Shaping a nanobody against an antitoxin domain

How do you cover a patch of exposed hydrocarbon that has charged arginines at its edges? Greasy surfaces have to be matched in shape, and any polar group taken out of water needs a new partner. That is the problem posed by our target, an antitoxin Xre/MbcA/ParS-like toxin-binding domain-containing protein from Rhodobacterales.

Here is the target: MDYRRCFAKRWRDFVCGNFRSPAHVAYVFDVDPKTAQNWWEGTNAPQGWVIARAISNEEIGPALIRHLGGQA

And here is our starting nanobody: EVQLVESGGRLVRTGGSLRLSCAASGFTDGAFIAGWFRQAPGKEREVVAAIYISHGQTTHASFVKGRFTISRDNAKNTVYLQMNSLKPEDTAVYYCAAVELPSDPIGYSPLYWGQGTQVTVSS

Predicted starting complex, target first:
Amino acid sequence: MDYRRCFAKRWRDFVCGNFRSPAHVAYVFDVDPKTAQNWWEGTNAPQGWVIARAISNEEIGPALIRHLGGQA
Amino acid sequence: EVQLVESGGRLVRTGGSLRLSCAASGFTDGAFIAGWFRQAPGKEREVVAAIYISHGQTTHASFVKGRFTISRDNAKNTVYLQMNSLKPEDTAVYYCAAVELPSDPIGYSPLYWGQGTQVTVSS
Repeated sequence: MDYRRCFAKRWRDFVCGNFRSPAHVAYVFDVDPKTAQNWWEGTNAPQGWVIARAISNEEIGPALIRHLGGQA
Repeated sequence: EVQLVESGGRLVRTGGSLRLSCAASGFTDGAFIAGWFRQAPGKEREVVAAIYISHGQTTHASFVKGRFTISRDNAKNTVYLQMNSLKPEDTAVYYCAAVELPSDPIGYSPLYWGQGTQVTVSS
């Protein structure tokens, strides 16, 4: 089913599975609480600079790539 | 349509070096993450390294840190994995992969895979 592959929902699954809360997400990515809450709920996809920051992080980067490759 | 073709896998001795290539065709000017995964017999496929093609940010799995380096040559539409200080536990089929990052919230992020290239590290 293609809807489970939409990027906003993939990003939600990633952050919900790898962070403790929307507040934790907001802190790590340095975004406002509403942005983190929208990611947590699967309503918004992150912008490219968020992806770049995640990839550059030594712990988060490998986890994100594992998730995008279907190993989560 | 994106197609990924790996090359460069072969038999090498422990401590040796090898460079894998991933030639891409059908790449668009979208946001892409390209990377290398590997799978040893009887094991799960695991991430090795990835690069955000348009921006150049990279990540490497902790088990290859300092030994493997991902890079790109956008003029040739090619992604490389330089593998140094190889160990027998690096023996695996290495796969190139790419994911497209959509611009809208509900867009897909298609995942493309190559056919794999065998790397064997002998003791």

Every structure and binding effect here is a computational prediction, with no experimental measurement behind it. Numbering runs sequentially along each chain rather than by an antibody scheme. Every change is to the nanobody, and each design is built on and compared with the best so far, which we call the reference.

1. We begin in the CDR3 loop with S109L. The serine lies against target F7, and its backbone hydrogen-bonds to target R10. Predicted affinity falls sharply, so the starting design remains our reference. No reliable bound arrangement emerges; perhaps the larger side chain is hard to accommodate among its present neighbours.

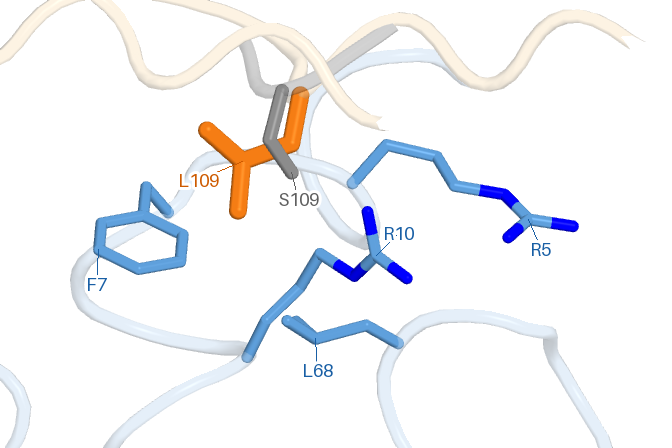
S109L laid onto the reference pose near target R5, F7, R10 and L68, with the old side chain gray, the new one orange and target residues blue. Only one of the repeated predictions is pictured each time, with dashes for its possible hydrogen bonds; the text counts only contacts that most of the models share.

2. Next is Y52F+S109P, replacing that same serine and a CDR2 tyrosine that covers target I51, A52 and I55. The pair is predicted to weaken binding greatly, and the nanobody cannot be placed with confidence. Proline's backbone constraint or the missing tyrosine hydroxyl could be responsible.

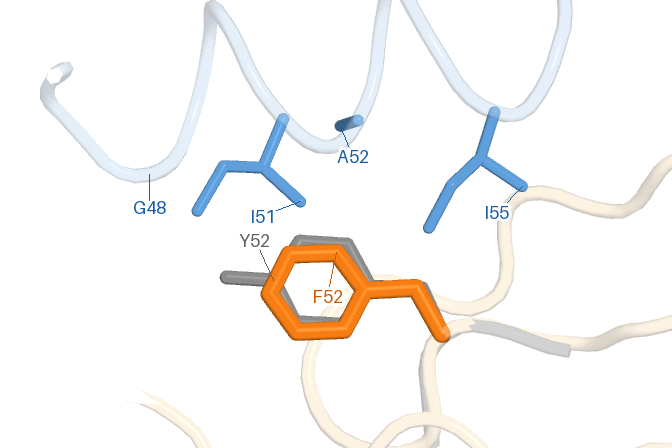
Y52F beside target G48, I51, A52 and I55.

3. V99F enlarges a CDR3 valine that touches target L68. This design is predicted to bind more tightly and becomes the reference. The ring reaches target F7 as well as L68, and binder T59 gains a hydrogen bond to the backbone of target I55. Phenylalanine probably fills hydrophobic space that valine leaves open.

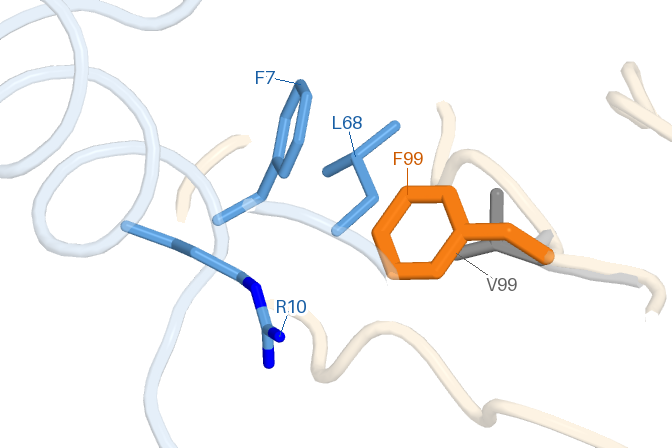
V99F among target F7, R10 and L68.

4. Now take L111P, where the CDR3 leucine rests on target G69. Predicted affinity falls, and we keep leucine. Proline only grazes target L68 and Q71. Backbone hydrogen bonds from binder P105 and G107 to the target disappear, as does the salt bridge from binder K65 to target E58, suggesting a disturbance that spreads beyond one residue.

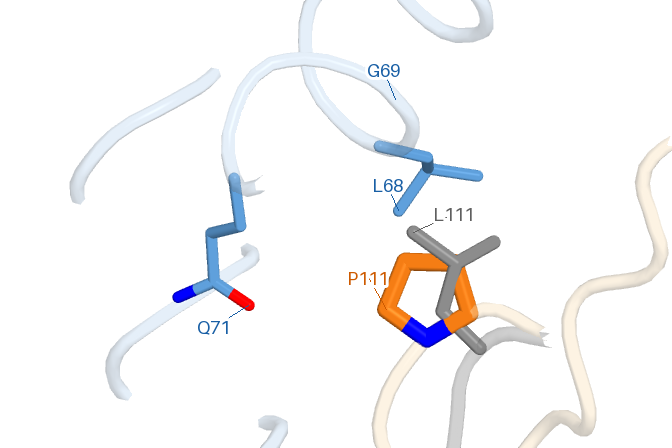
L111P near target L68, G69 and Q71.

5. G107E+Y108N changes a glycine whose backbone hydrogen-bonds to that of target F7, and a tyrosine that brushes target R5. The design is predicted to bind far more weakly. The backbone bond survives and asparagine lightly touches target R4 and R5, so the contacts leave this large loss unexplained.

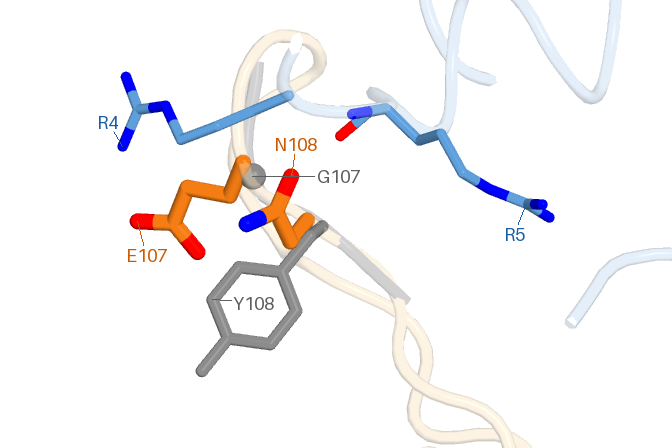
G107E+Y108N beside target R4 and R5.

6. Q57V+I106G involves two loops: the CDR2 glutamine meets target A52, while the CDR3 isoleucine skims target C6. Predicted affinity rises, and we carry both changes forward. Valine contacts target A52 and I55, while glycine stays at the fringe. A compact nonpolar group plausibly suits this helix face, although we cannot separate the two contributions.

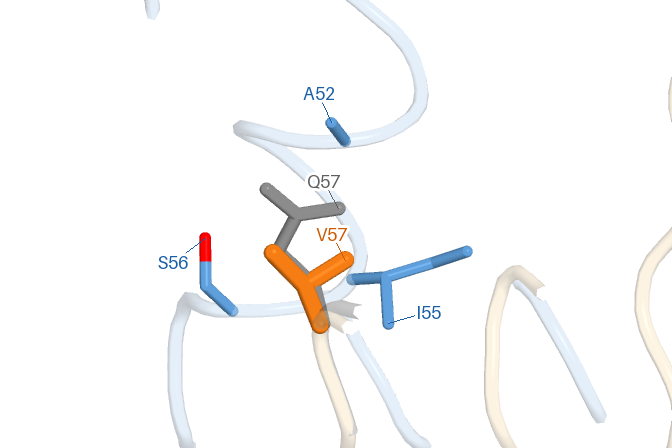
Q57V beside target A52, I55 and S56.

7. Over in CDR1, I33M replaces an isoleucine that sits against target I55. The change is predicted to weaken binding severely. Methionine actually reaches further, touching target I55, I65 and L68, but binder Y108 loses contact with target C6. The longer chain may crowd the interface, so extra contacts need not mean a better fit.

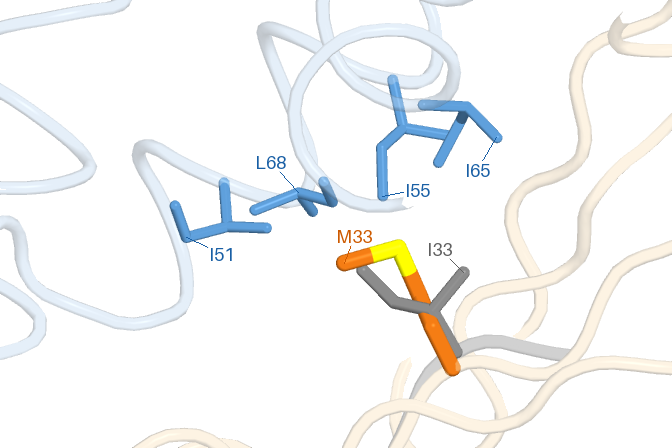
I33M among target I51, I55, I65 and L68.

8. G107A adds a methyl group to the glycine that pairs with the backbone of target F7. Predicted affinity is about the same, and glycine stays. Alanine loses that bond and only brushes the target loop, while binder Y108 loses some packing. New backbone bonds, from binder P105 to target A8 and binder S109 to target R5, may compensate.

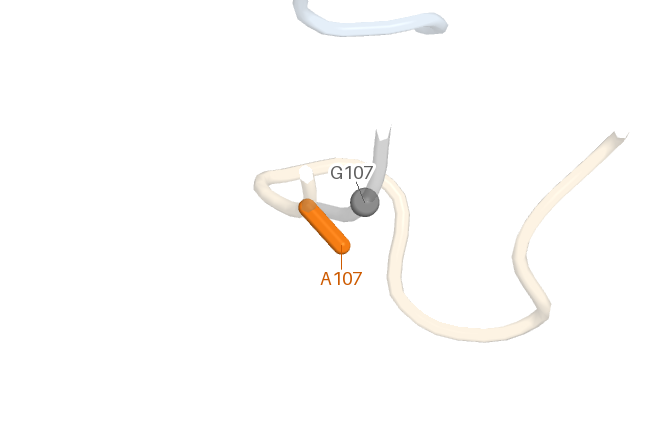
G107A, with no target residue close enough to draw.

9. V57S puts a hydroxyl where valine meets target A52 and I55. This design is predicted to bind more weakly, so we retain valine. Serine keeps both neighbours and even hydrogen-bonds to target S56. That bond probably fails to repay the loss of nonpolar surface and the cost of taking a hydroxyl from water.

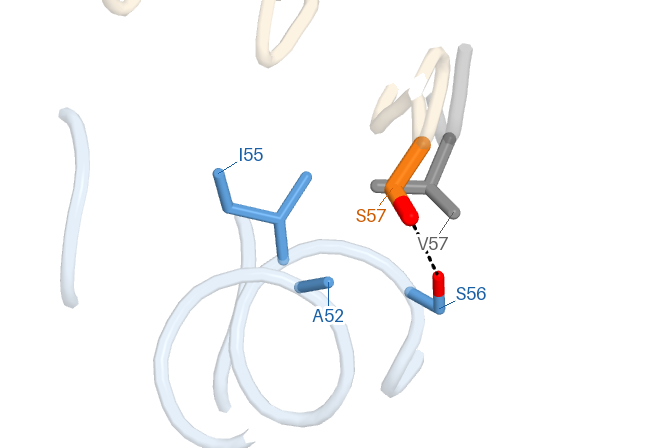
V57S beside target A52, I55 and S56.

10. With Y108F we remove a hydroxyl. The tyrosine lies along target R4, R5 and C6 and hydrogen-bonds to the backbone of R4. Predicted affinity hardly moves, and the reference stands. Phenylalanine covers the same residues without the bond, which suggests that the hydroxyl contributes little.

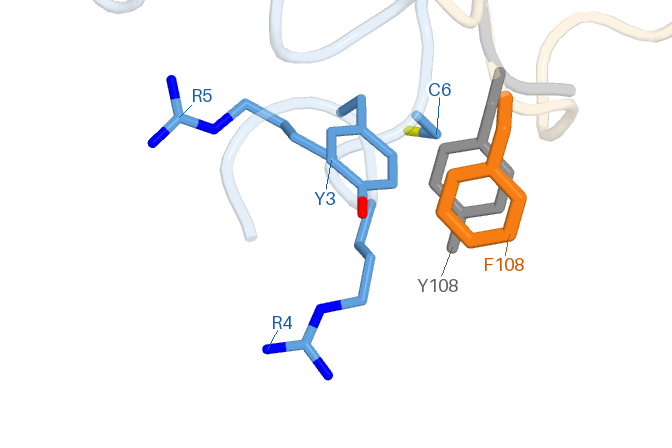
Y108F along target Y3, R4, R5 and C6.

11. Consider S109L+P110Y. The serine touches target F7, and the proline has no lasting target contact. The pair is predicted to strengthen binding and joins the reference. Leucine spans target F7 and L68, plausibly extending the hydrophobic cover, while tyrosine just reaches target R4. Recall that S109L alone fares badly in the first design. The difference could come from Y110 or from changes adopted in between, such as F99.

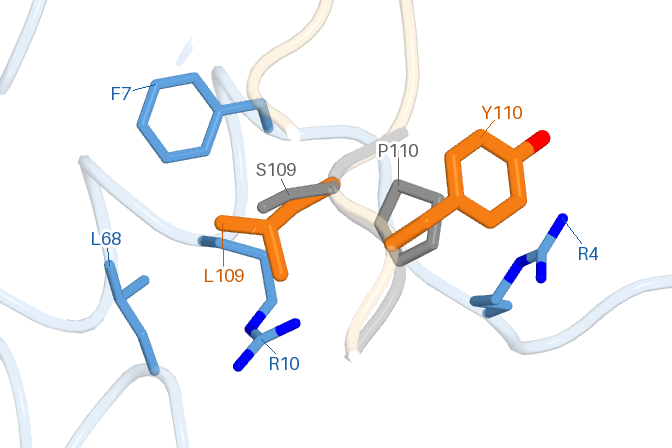
S109L+P110Y near target R4, F7, R10 and L68.

12. Back in CDR2, we have Y52P+T59V. The tyrosine covers target G48, I51, A52 and I55; the threonine touches target I55 and G61 and hydrogen-bonds to the I55 backbone. Predicted affinity falls steeply, with no dependable model of the complex. Proline may distort the loop, and valine cannot supply threonine's hydrogen bond.

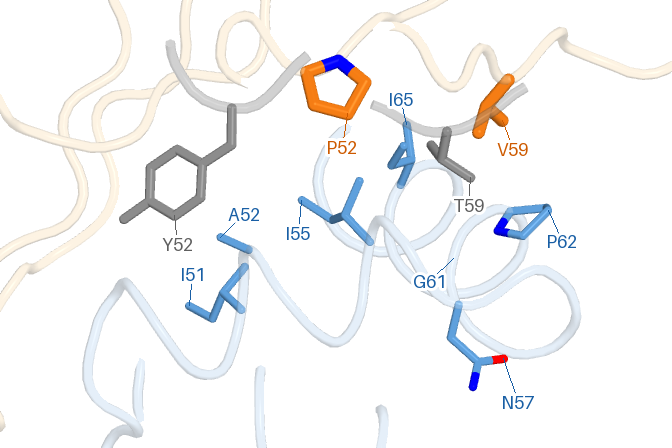
Y52P+T59V facing target I51, A52, I55, G61 and their neighbours.

13. I33K+G106M replaces the isoleucine against target I55 and the glycine that skims target C6. This design is predicted to bind much more weakly, and its position on the target is uncertain. Burying lysine's charge among hydrocarbons is a likely cost, though methionine may contribute.

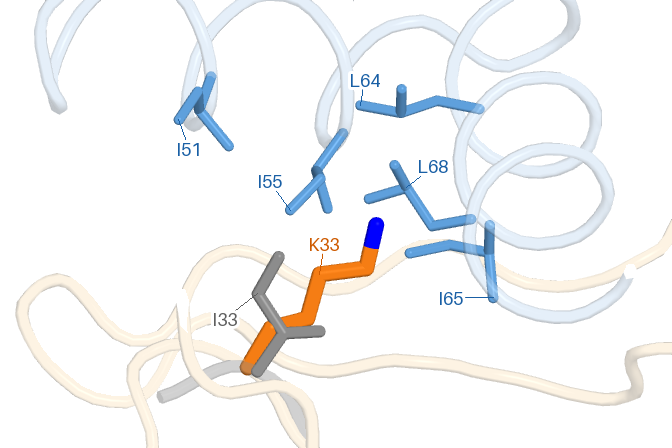
I33K laid onto the reference pose among target I51, I55, L64, I65 and L68.

14. In H55E+L101W, the CDR2 histidine starts against target G48 and A52, and the CDR3 leucine bridges target F7 and I51. Together the changes are predicted to weaken binding greatly. Glutamate retains only A52 and tryptophan only F7. Binder Y52 and P102 also lose contacts, although binder W113 reaches target G69. The added bulk, the charge or both may shift the fit.

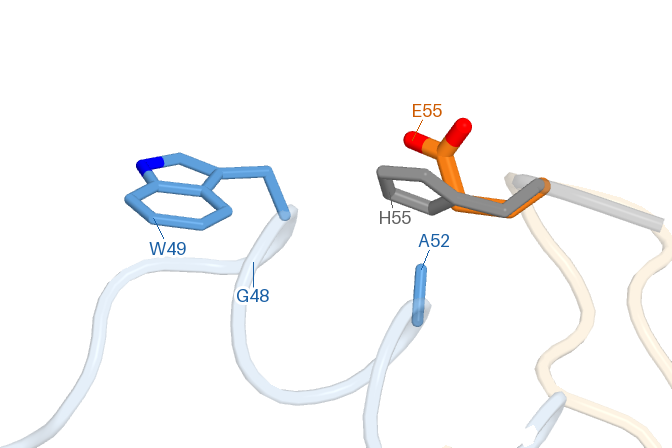
H55E near target G48, W49 and A52.

15. Y52L+H55A removes two CDR2 rings. Both touch target G48 and A52, and the tyrosine also covers target I51 and I55. Predicted affinity is essentially unchanged, so the reference holds. Leucine keeps only A52, alanine has no persistent contact, and binder L101 leaves target I51, while binder I33 gains target I65. Apparently neither ring is indispensable.

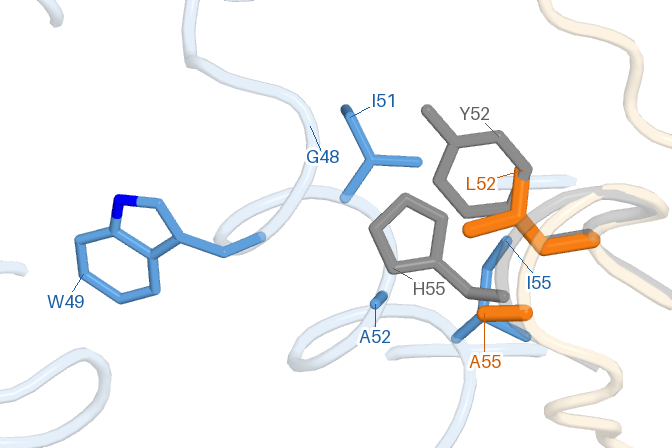
Y52L+H55A beside target G48, W49, I51, A52 and I55.

16. L109M exchanges the leucine spanning target F7 and L68 for a more flexible chain. The design is predicted to bind about as tightly, and we keep leucine. Methionine holds the same partners, and binder I33 picks up target I65. In this setting, either hydrophobic chain seems adequate.

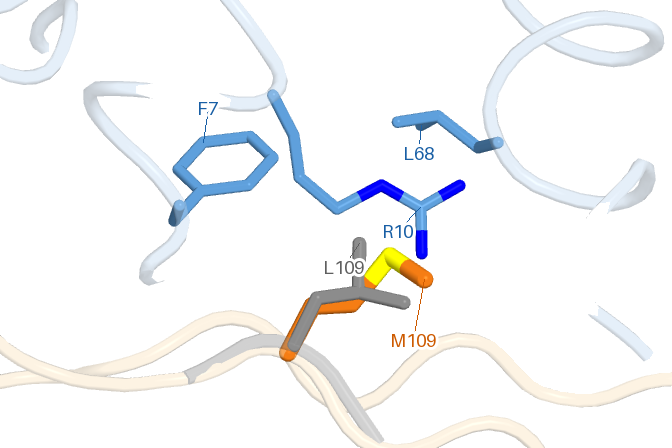
L109M among target F7, R10 and L68.

17. F99T+P102L changes the phenylalanine, now lying over target I65, L68 and G69, and a CDR3 proline against target F7. Predicted affinity falls a long way, and no trustworthy bound structure results. Losing the ring would fit the earlier preference for phenylalanine over valine, but replacing proline could also loosen the loop.

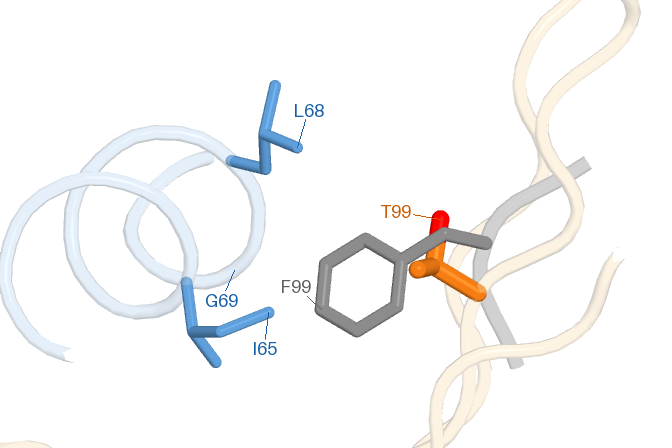
F99T beside target I65, L68 and G69.

18. A50Y puts an aromatic ring where a CDR2 alanine meets target I65. This design is predicted to bind far more weakly, and alanine stays. We have no convincing complex to inspect, but the simplest inference is that tyrosine lacks room.

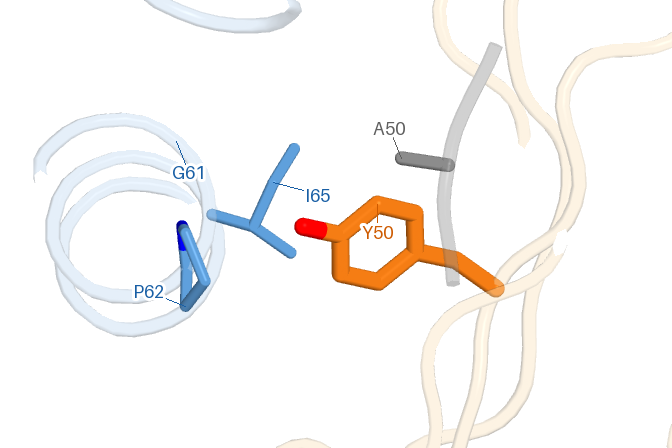
A50Y near target G61, P62 and I65.

Our best design overall is therefore the eleventh, carrying Q57V+V99F+I106G+S109L+P110Y. It is predicted to bind much more tightly than the start, and its interface is modelled with confidence.

Here is its sequence: EVQLVESGGRLVRTGGSLRLSCAASGFTDGAFIAGWFRQAPGKEREVVAAIYISHGVTTHASFVKGRFTISRDNAKNTVYLQMNSLKPEDTAVYYCAAFELPSDPGGYLYLYWGQGTQVTVSS

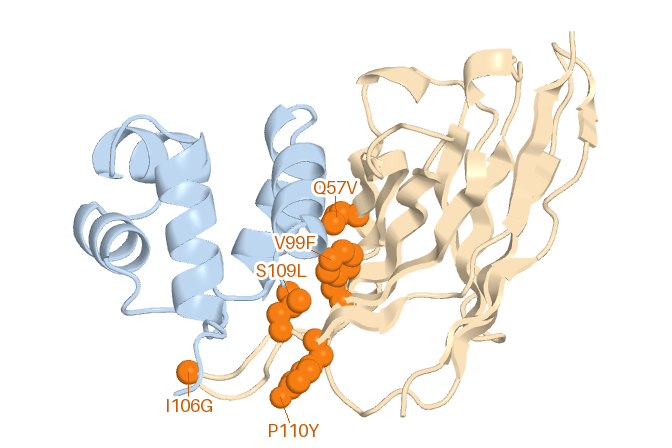
The whole final complex, with the target pale blue, the binder pale orange and side chains that differ from the start as orange spheres.

So what does this target want? The predictions favor a closely fitted hydrophobic cover over target F7, I51, A52, I55, I65 and L68. In the binder's CDR3, that means phenylalanine at 99, leucine at 111 and, given the final surroundings, leucine or methionine at 109. Binder L101 and P102 also cover target F7, though neither is changed in isolation. Along the target helices, the predictions favor a binder with isoleucine at 33, a small residue at 50 and nonpolar valine at 57, supported by the T59 hydrogen bond and framework F37 and V47.

There is latitude at binder 108, where either tyrosine or phenylalanine serves, at 107 for alanine, and at 52 and 55 for a smaller nonpolar pair. The predictions argue against bulk at 50, longer chains at 33, serine at 57 and proline at 111. Less directly, because those changes come in pairs, they also discourage new charges at 33, 55 and 107 and new prolines at 52 and 109.